Fitting a minibinder to a nuclear transport factor 2 family protein

A binder for this site had to satisfy two kinds of chemistry at once. The target, a nuclear transport factor 2 family protein from Luteibacter, offered leucines where a helix met its strands, with arginines, acids and polar loops close by. Burying a leucine is favorable, but covering a charged or polar group costs it water, and something has to make up the loss. Every structure described here was computed, and every effect on binding was a prediction, not a measurement.

Target sequence: MKLRNVFLSAAVFLGFAGMAHAATAEADALKTVNDFLQDITRRDKAAMLASAVPHMEILSARKSAEGGLRRLTIEQLVDLIAAQPPGKMVQTLHNPIVHVDNDLAVVWSPYTWTLDGHFSHCASESFNLLKLNGKWVMVSVVDTARDDEKTCSG

Starting binder, 74 residues: EAFEFSDELLRAALRVRRERREAFERGEPPPASFRDLPLSPRELRALIDLFRDFFPEPSAFLAAMHADLYEALR

Co-folded model of the target and the binder:
Amino acid sequence: MKLRNVFLSAAVFLGFAGMAHAATAEADALKTVNDFLQDITRRDKAAMLASAVPHMEILSARKSAEGGLRRLTIEQLVDLIAAQPPGKMVQTLHNPIVHVDNDLAVVWSPYTWTLDGHFSHCASESFNLLKLNGKWVMVSVVDTARDDEKTCSG
Amino acid sequence: EAFEFSDELLRAALRVRRERREAFERGEPPPASFRDLPLSPRELRALIDLFRDFFPEPSAFLAAMHADLYEALR
């Protein structure tokens, strides 16, 4: 009698744990990206580097008359962030879409980049992540960039 | 073909930008020019795009910095 009730309770807890675990994979991948964007705001070089594989490529399509395909590394991005003028840099994601299958995650979003609330640029970007040794790590970033605030998608 | 900056070139360009920004904040004449860097026209155009993307600064400083970069193309 009491043993039957204990077994049923254990089965219910296992069911909830399984559901909660599946739901958090997308949240964990998105958190990794949001933490990286916060590390940019804090200008935290070590944290930025720790979020990515060494020499992670950041590939940008440029639509301007002067543009083409531009490649940066995460190390070069760190240098660019360190060179920013004083003020609060913010990259704001607009309704990010997250897909997870096993150890692969993609976080896709339109974004706006501002310094002290002043518009710099906007684009869309894809953060590509792998789960390596139990941790989500960025392995590439691809974006388009726009020079004109009125062409932003949001 | 993707354009890539050498680490040395990028750091030198960022140093020139920083020195000019600091002088601008103090109301002083710009101390350095992008013309002083050994940059090809392709590299200068790539820097214009890069700085547009990464440096959301006051309009007056951006205009002066871009004018110096465009003068360096001549």
């Amino acid at each position: 009698m009491k043993l039957r009730n204990v077994f049923l309770s254990a089965a219910v807890f296992l069911g909830f744990a399984g559901m909660a675990h599946a739901a958090t994979a997308e949240a964990d991948a998105l958190k990794t990206v949001n933490d990286f964007l916060q590390d940019i705001t804090r200008r935290d070089k070590a944290a930025m580097l720790a979020s990515a594989v060494p020499h992670m490529e950041i590939l940008s399509a440029r639509k301007s008359a002067e543009g083409g395909l531009r490649r940066l590394t995460i190390e070069q991005l760190v240098d660019l962030i360190a060179a920013q003028p004083p003020g609060k840099m913010v990259q704001t994601l607009h309704n990010p879409i997250v897909h997870v299958d096993n150890d692969l995650a993609v976080v896709w979003s339109p974004y706006t980049w501002t310094l002290d609330g002043h518009f710099s640029h906007c684009a869309s970007e894809s953060f590509n992540l792998l789960k390596l040794n139990g941790k989500w790590v960025m392995v590439s970033v691809v974006d388009t960039a726009r020079d004109d605030e009125k062409t932003c998608s949001g | 073909e993707a354009f890539e900056f050498s680490d040395e070139l990028l750091r030198a360009a960022l140093r020139v930008r920083r020195e000019r920004r600091e002088a601008f904040e103090r109301g002083e004449p710009p101390p350095a020019s992008f013309r002083d860097l050994p940059l090809s026209p392709r590299e200068l155009r790539a820097l214009i795009d890069l700085f547009r993307d990464f440096f959301p600064e006051p309009s007056a400083f951006l205009a002066a910095m871009h004018a110096d970069l465009y003068e360096a193309l001549r």

In the starting model, the binder's opening loop ran along the target strand bearing Leu69 and Arg71. Its first helix lay against target Gln76, Asp79 and Leu80, while its second helix and the following loop reached from target Ser64 across Leu72 to Gln84. Each candidate was made from the parent sequence, meaning the best design so far, and compared with it.

The first candidate had leucine in place of Glu25 and arginine in place of Asp49. Its predicted affinity stayed about level with that of the parent sequence. Position 25, in the first helix, gave up only a glancing contact with target Pro86. In the second helix, Asp49 had hydrogen-bonded to target Ser64, and arginine bonded to that residue's backbone. The binder shifted, and its Phe3 lost backbone hydrogen bonds to target Leu69 and Arg71. Preserving a polar link to Ser64 may have made the charge reversal tolerable. Neither edit was kept.

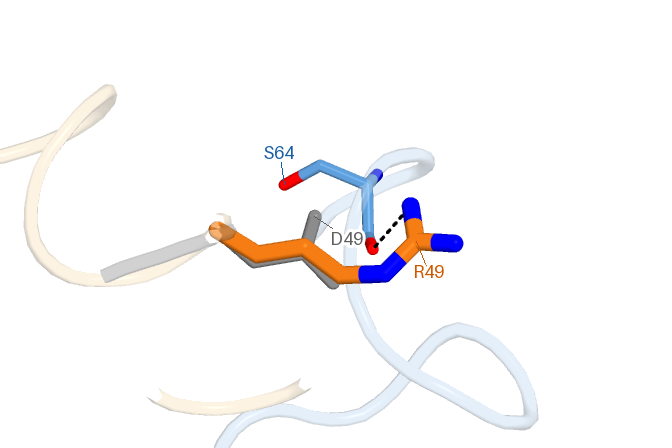
Arginine in place of Asp49 beside target Ser64, with the old binder laid onto the new pose; in the close-ups, old side chains are gray, new ones orange and target residues blue. In every panel, a dashed line is a polar contact in that particular model; some don't hold up in repeat predictions, and the text doesn't count them.

With tyrosine in place of His66, recognition of the target was predicted to improve. Neither side chain at this position in the binder's third helix made steady contact with the target, and a few contacts elsewhere disappeared, including that of binder Phe5 with target Leu72. The interface therefore did not explain the gain. Tyr66 entered the parent sequence.

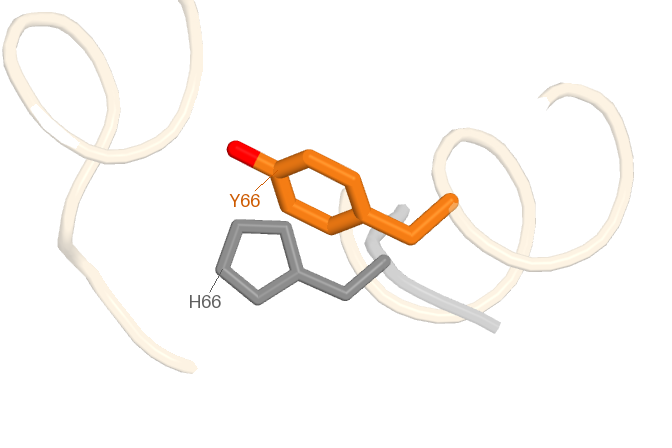
Tyrosine in place of His66, with no target residue near enough to draw.

Against the parent sequence, proline in place of Glu57 with phenylalanine in place of Met65 was expected to lose on binding. In the loop after the second helix, Glu57 had brushed target Pro85 and Leu115, whereas proline rested on target Phe119. Position 65, in the third helix, had no lasting contact in either form. Proline may have constrained the loop, or the bulkier phenylalanine may have disturbed the binder itself. Both were dropped.

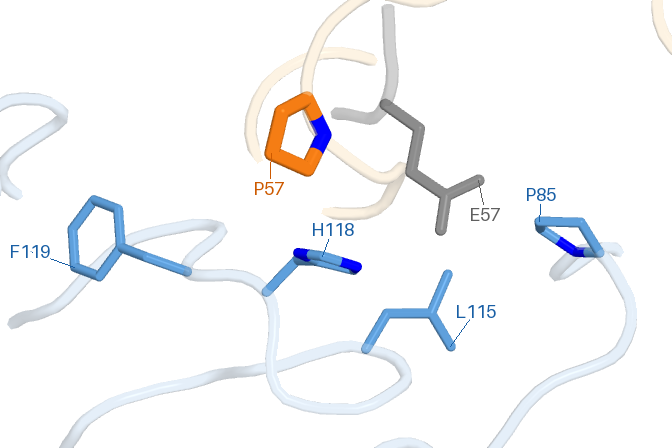
Proline in place of Glu57, near target Pro85, Leu115, His118 and Phe119.

Aspartate in place of Pro38 with asparagine in place of Leu62 was predicted to be affinity-enhancing. These positions, in a binder loop and the third helix respectively, made no steady target contact before or after, although binder Phe5 regained its packing against target Leu72. Any effect was presumably indirect, and neither edit could be credited alone. Both were carried forward.

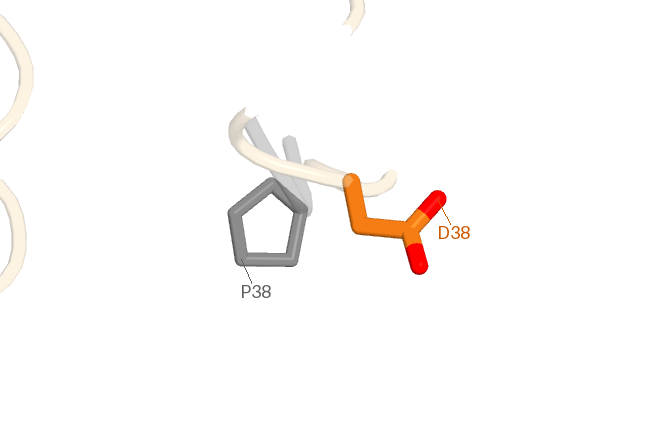
Aspartate in place of Pro38, with no target residue within drawing range.

In the modelled complex, the candidate with methionine in place of Glu1 and tryptophan in place of Asp53 bound more favorably than the parent sequence. Met1, at the tip of the opening loop, merely grazed target Glu66 and Gly67. The larger change lay in the second helix, where Asp53 had formed salt bridges with target Arg62 and Arg70. Tryptophan gave these up and lay against target Arg62, His121 and Ala145. A broad aromatic ring can stack with arginine and histidine while covering a methyl group, which may be worth more than salt bridges that compete with water. Both edits were kept, their contributions unseparated.

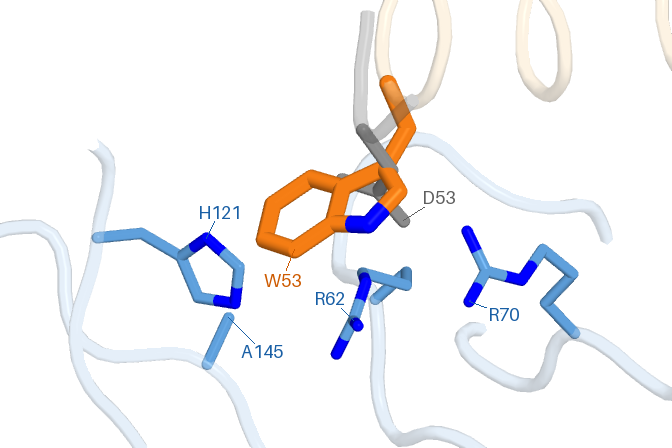
Tryptophan in place of Asp53, among target Arg62, Arg70, His121 and Ala145.

With aspartate in place of Glu57, computed affinity remained about level with that of the parent sequence. The shorter acid kept the charge but lost the faint contacts with target Pro85 and Leu115, suggesting that they had contributed little. The parent sequence retained glutamate.

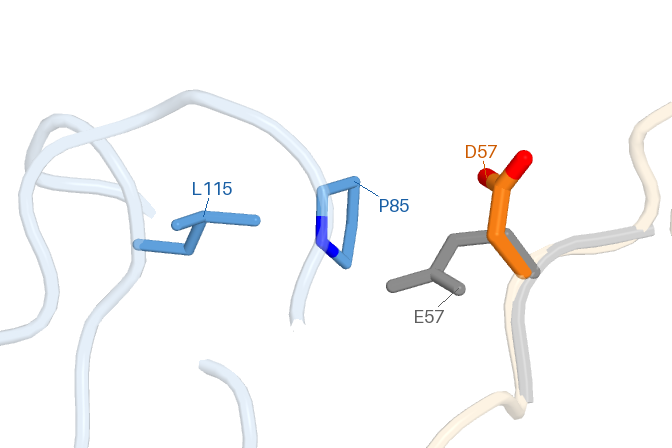
Aspartate in place of Glu57, near target Pro85 and Leu115.

Given valine in place of Leu14 and alanine in place of Trp53, recognition was expected to deteriorate. Leu14, in the first helix, had packed against target Asp79 and Leu80, while valine only skimmed these and Ala83. Alanine lost the tryptophan's contacts with target His121 and Ala145 and scarcely reached Arg62 and Arg70. Both edits shrank a side chain, so either or both could have cost buried surface. Neither was adopted.

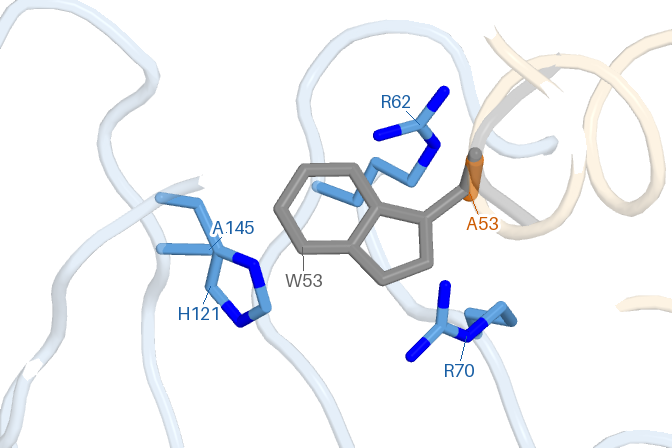
Alanine in place of Trp53, with target Arg62, Arg70, His121 and Ala145.

Set against the parent sequence, glutamate in place of Arg42 with aspartate in place of Trp53 was predicted to bind less well. Arg42, in the second helix, had formed a salt bridge with target Glu66, and the edit put two negative charges together there. Asp53 recovered its salt bridges with target Arg62 and Arg70, bonded to Ser120 and still touched His121, but no longer reached Ala145. Repulsion and the missing ring were both plausible causes, and the pair was discarded.

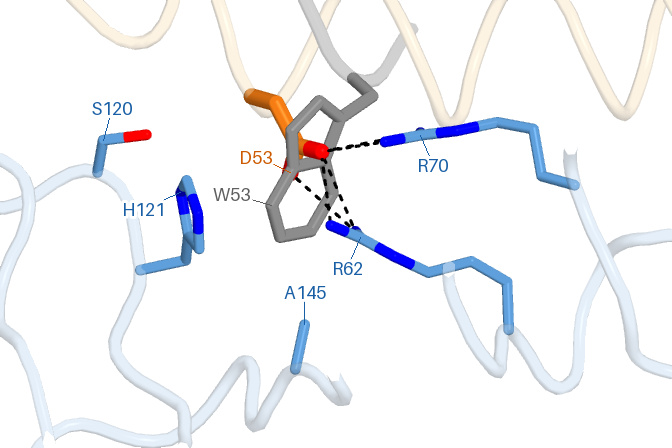
Aspartate in place of Trp53, with target Arg62, Arg70, Ser120, His121 and Ala145.

Tryptophan in place of Leu50 was computed to be strongly affinity-reducing. From the second helix, leucine had nestled against target Leu72 and Leu80. Tryptophan kept Leu72 but left Leu80, spreading toward target Ser60, Arg70 and Arg71 and bonding to the Arg71 backbone. The binder's opening loop rearranged its contacts, and its Arg42 lost the salt bridge to target Glu66. The ring apparently fitted this space poorly despite touching more residues, so Leu50 stayed.

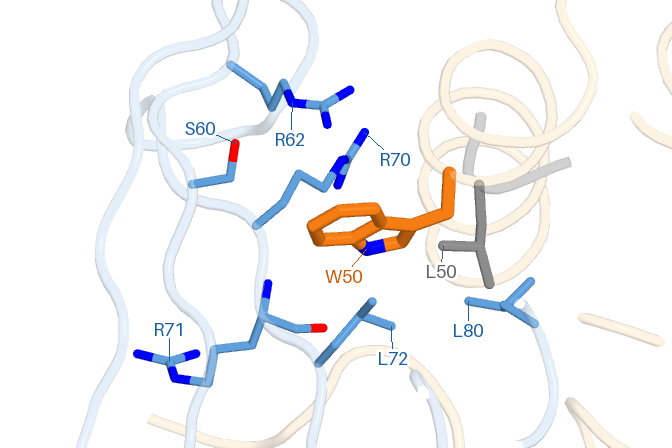
Tryptophan in place of Leu50, among target Ser60, Arg62, Arg70, Arg71, Leu72 and Leu80.

The candidate with aspartate in place of Trp53 and glutamate in place of Ala67 was predicted to bind less favorably than the parent sequence. Position 67, in the third helix, stayed clear of the target. Asp53 again paired with target Arg62 and Arg70 and touched His121 without reaching Ala145. Every removal of Trp53 had come with a second edit, but the repeated losses pointed to the ring as useful. Neither edit was retained.

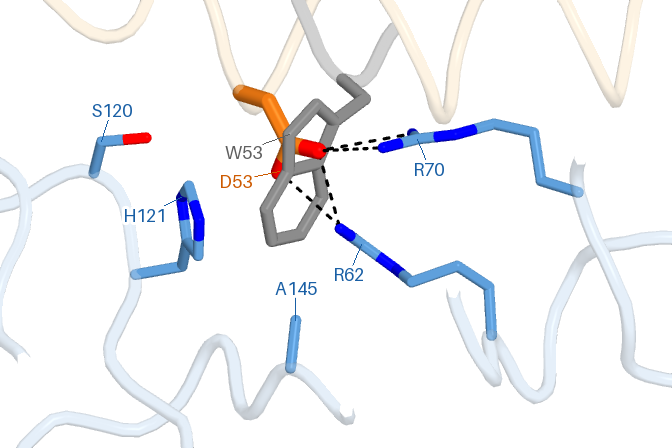
Aspartate in place of Trp53, near target Arg62, Arg70, Ser120, His121 and Ala145.

With histidine in place of Phe5, predicted affinity sank far below that of the parent sequence, and the binder could not be placed reliably. Phe5, in the opening loop, had made a backbone hydrogen bond to target Gln76, which histidine could in principle also make, so that contact did not explain the loss. The phenyl ring, which had met target Leu72 in some models, may have held the loop in position. Phe5 remained.

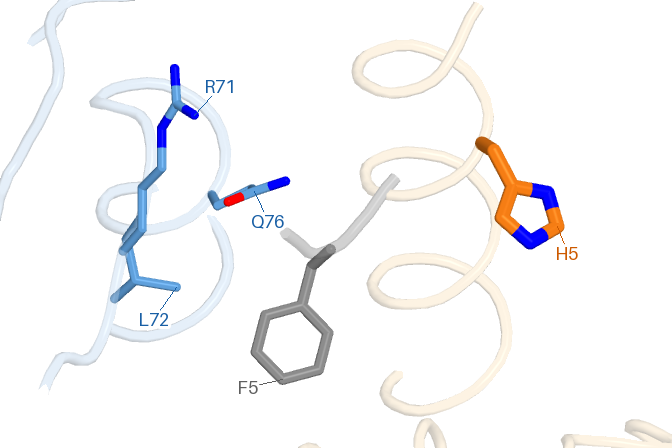
Histidine in place of Phe5, laid onto the parent's pose beside target Arg71, Leu72 and Gln76.

Were phenylalanine put in place of Asp49, recognition was predicted to deteriorate sharply. Aspartate had hydrogen-bonded to target Ser64 and lain against both Ser64 and Ala65, whereas the variant had no dependable binding arrangement. Unlike aspartate or the earlier arginine, phenylalanine has no side-chain group for that bond, which suggested that this target loop needed a polar partner. The edit was rejected.

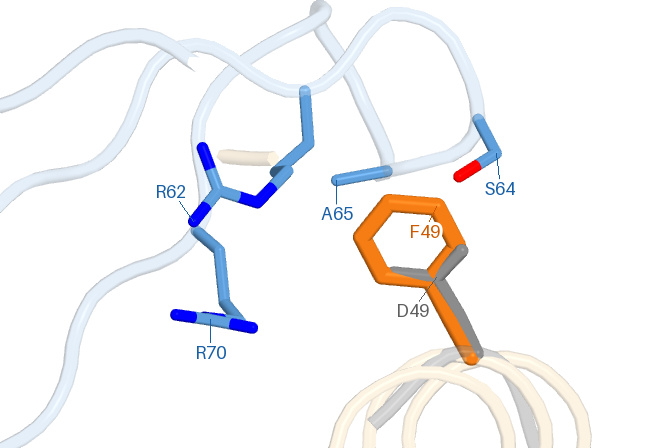
Phenylalanine in place of Asp49, laid onto the parent's pose near target Arg62, Ser64, Ala65 and Arg70.

Compared with the parent sequence, glutamine in place of Leu10 with asparagine in place of Phe55 was expected to lose heavily on binding. Leu10, in the first helix, had covered target Gln76 and Leu80, and Phe55, just past the second helix, had covered target Ala83 and Gln84. No convincing complex emerged with the two amides. Removing nonpolar cover from two stretches of the target helix and its adjoining loop was a plausible cause, though the blame could not be divided. Both edits were abandoned.

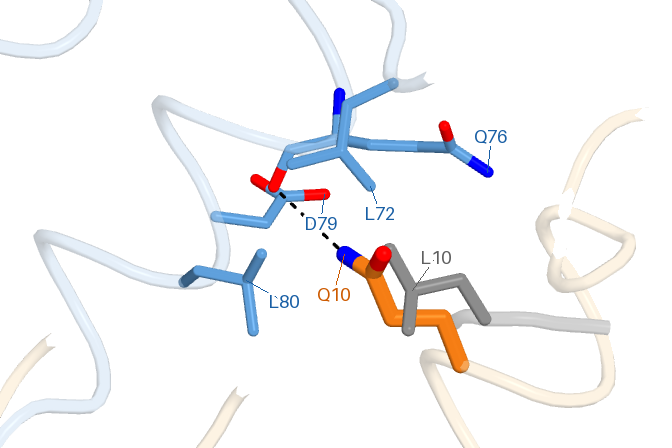
Glutamine in place of Leu10, with target Leu72, Gln76, Asp79 and Leu80.

Leucine in place of Phe5 with alanine in place of Phe55 was predicted to be severely affinity-reducing. The parent's contacts from these positions to target Gln76, Ala83 and Gln84 gave way to an uncertain placement of the whole binder. Both replacements were nonpolar, so size or aromatic shape seemed to matter at one position at least. The two phenylalanines stayed.

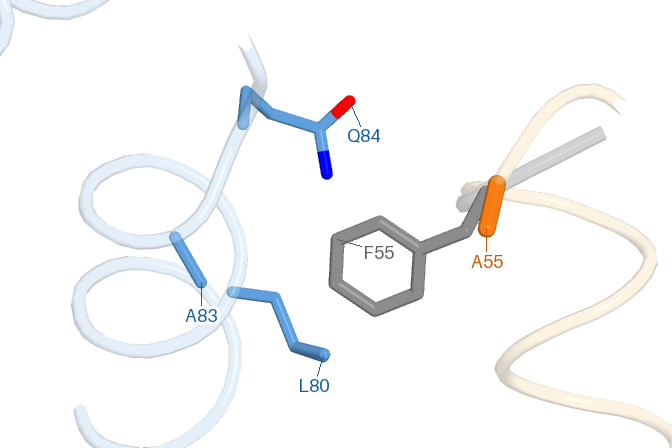
Alanine in place of Phe55, laid onto the parent's pose beside target Leu80, Ala83 and Gln84.

The candidate with arginine in place of Glu4 and leucine in place of Asp49 was computed to bind far less favorably than the parent sequence and yielded no trustworthy pose. Glu4, in the opening loop, had formed a salt bridge with target Arg71, despite lying near the target's own Glu57. Arginine would have set positive against positive at Arg71, while leucine could not supply a side-chain hydrogen bond to target Ser64. Either might have sufficed, and neither was kept.

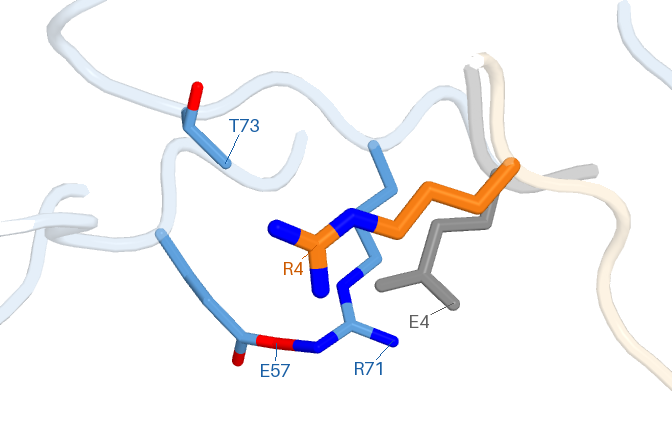
Arginine in place of Glu4, laid onto the parent's pose near target Glu57, Arg71 and Thr73.

With proline in place of Asp49 and glutamine in place of Leu50, modelled affinity fell far below that of the parent sequence. Proline lost the contacts with target Ser64 and Ala65 and may also have strained the second helix. Glutamine lay against target Arg70 and Leu72 and bonded to the Arg71 backbone but, like tryptophan before it, left Leu80. The salt bridge from binder Arg42 to target Glu66 again disappeared. The parent sequence went unchanged.

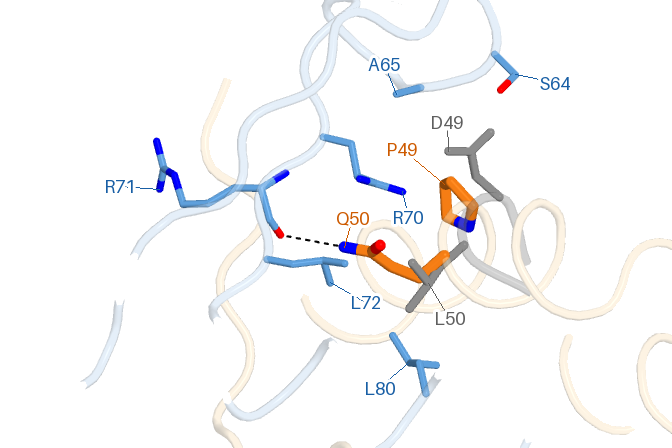
Glutamine in place of Leu50 and proline in place of Asp49, with target Ser64, Ala65, Arg70, Arg71, Leu72 and Leu80.

The best design overall was the fifth candidate, carrying Met1, Asp38, Trp53, Asn62 and Tyr66. It was predicted to bind far better than the starting binder, with a confidently modelled interface.

Final sequence: MAFEFSDELLRAALRVRRERREAFERGEPPPASFRDLDLSPRELRALIDLFRWFFPEPSAFNAAMYADLYEALR

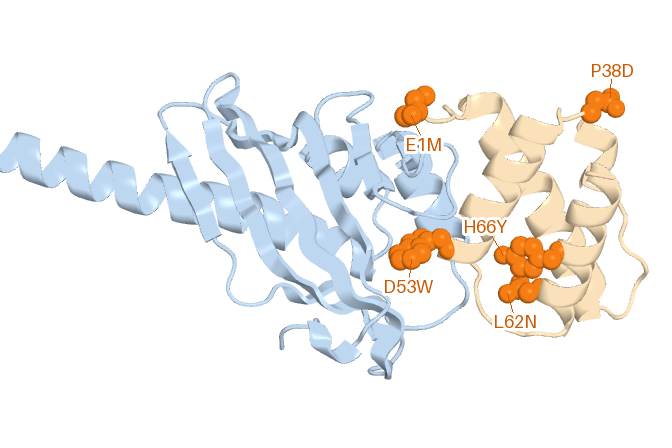
The whole final complex, with the target pale blue, the binder pale orange and side chains that differ from the start as orange spheres.

The predictions favored a nonpolar core over the target's leucines and the neighboring helix surface, supplied by binder Leu10, Leu14, Leu50, Phe54 and Phe55, although Phe54 was never varied and only Leu50 was varied alone. They also favored phenylalanine at binder position 5 and, on evidence from paired edits, a broad aromatic ring at position 53 against target Arg62, His121 and Ala145. Around the core, they preferred a hydrogen-bonding side chain at position 49 for target Ser64 and, less certainly, an acid at position 4 for target Arg71 and a base at position 42 for target Glu66. Either acid served at binder position 57, and the gains that came with Tyr66 and with the Asp38 and Asn62 pair had no direct explanation at the interface.

What the predictions disfavored was shrinking the core side chains or making them polar, crowding position 50 with a large ring, replacing Phe5, putting a nonpolar residue at position 49, and facing target Arg71 or Glu66 with a like charge.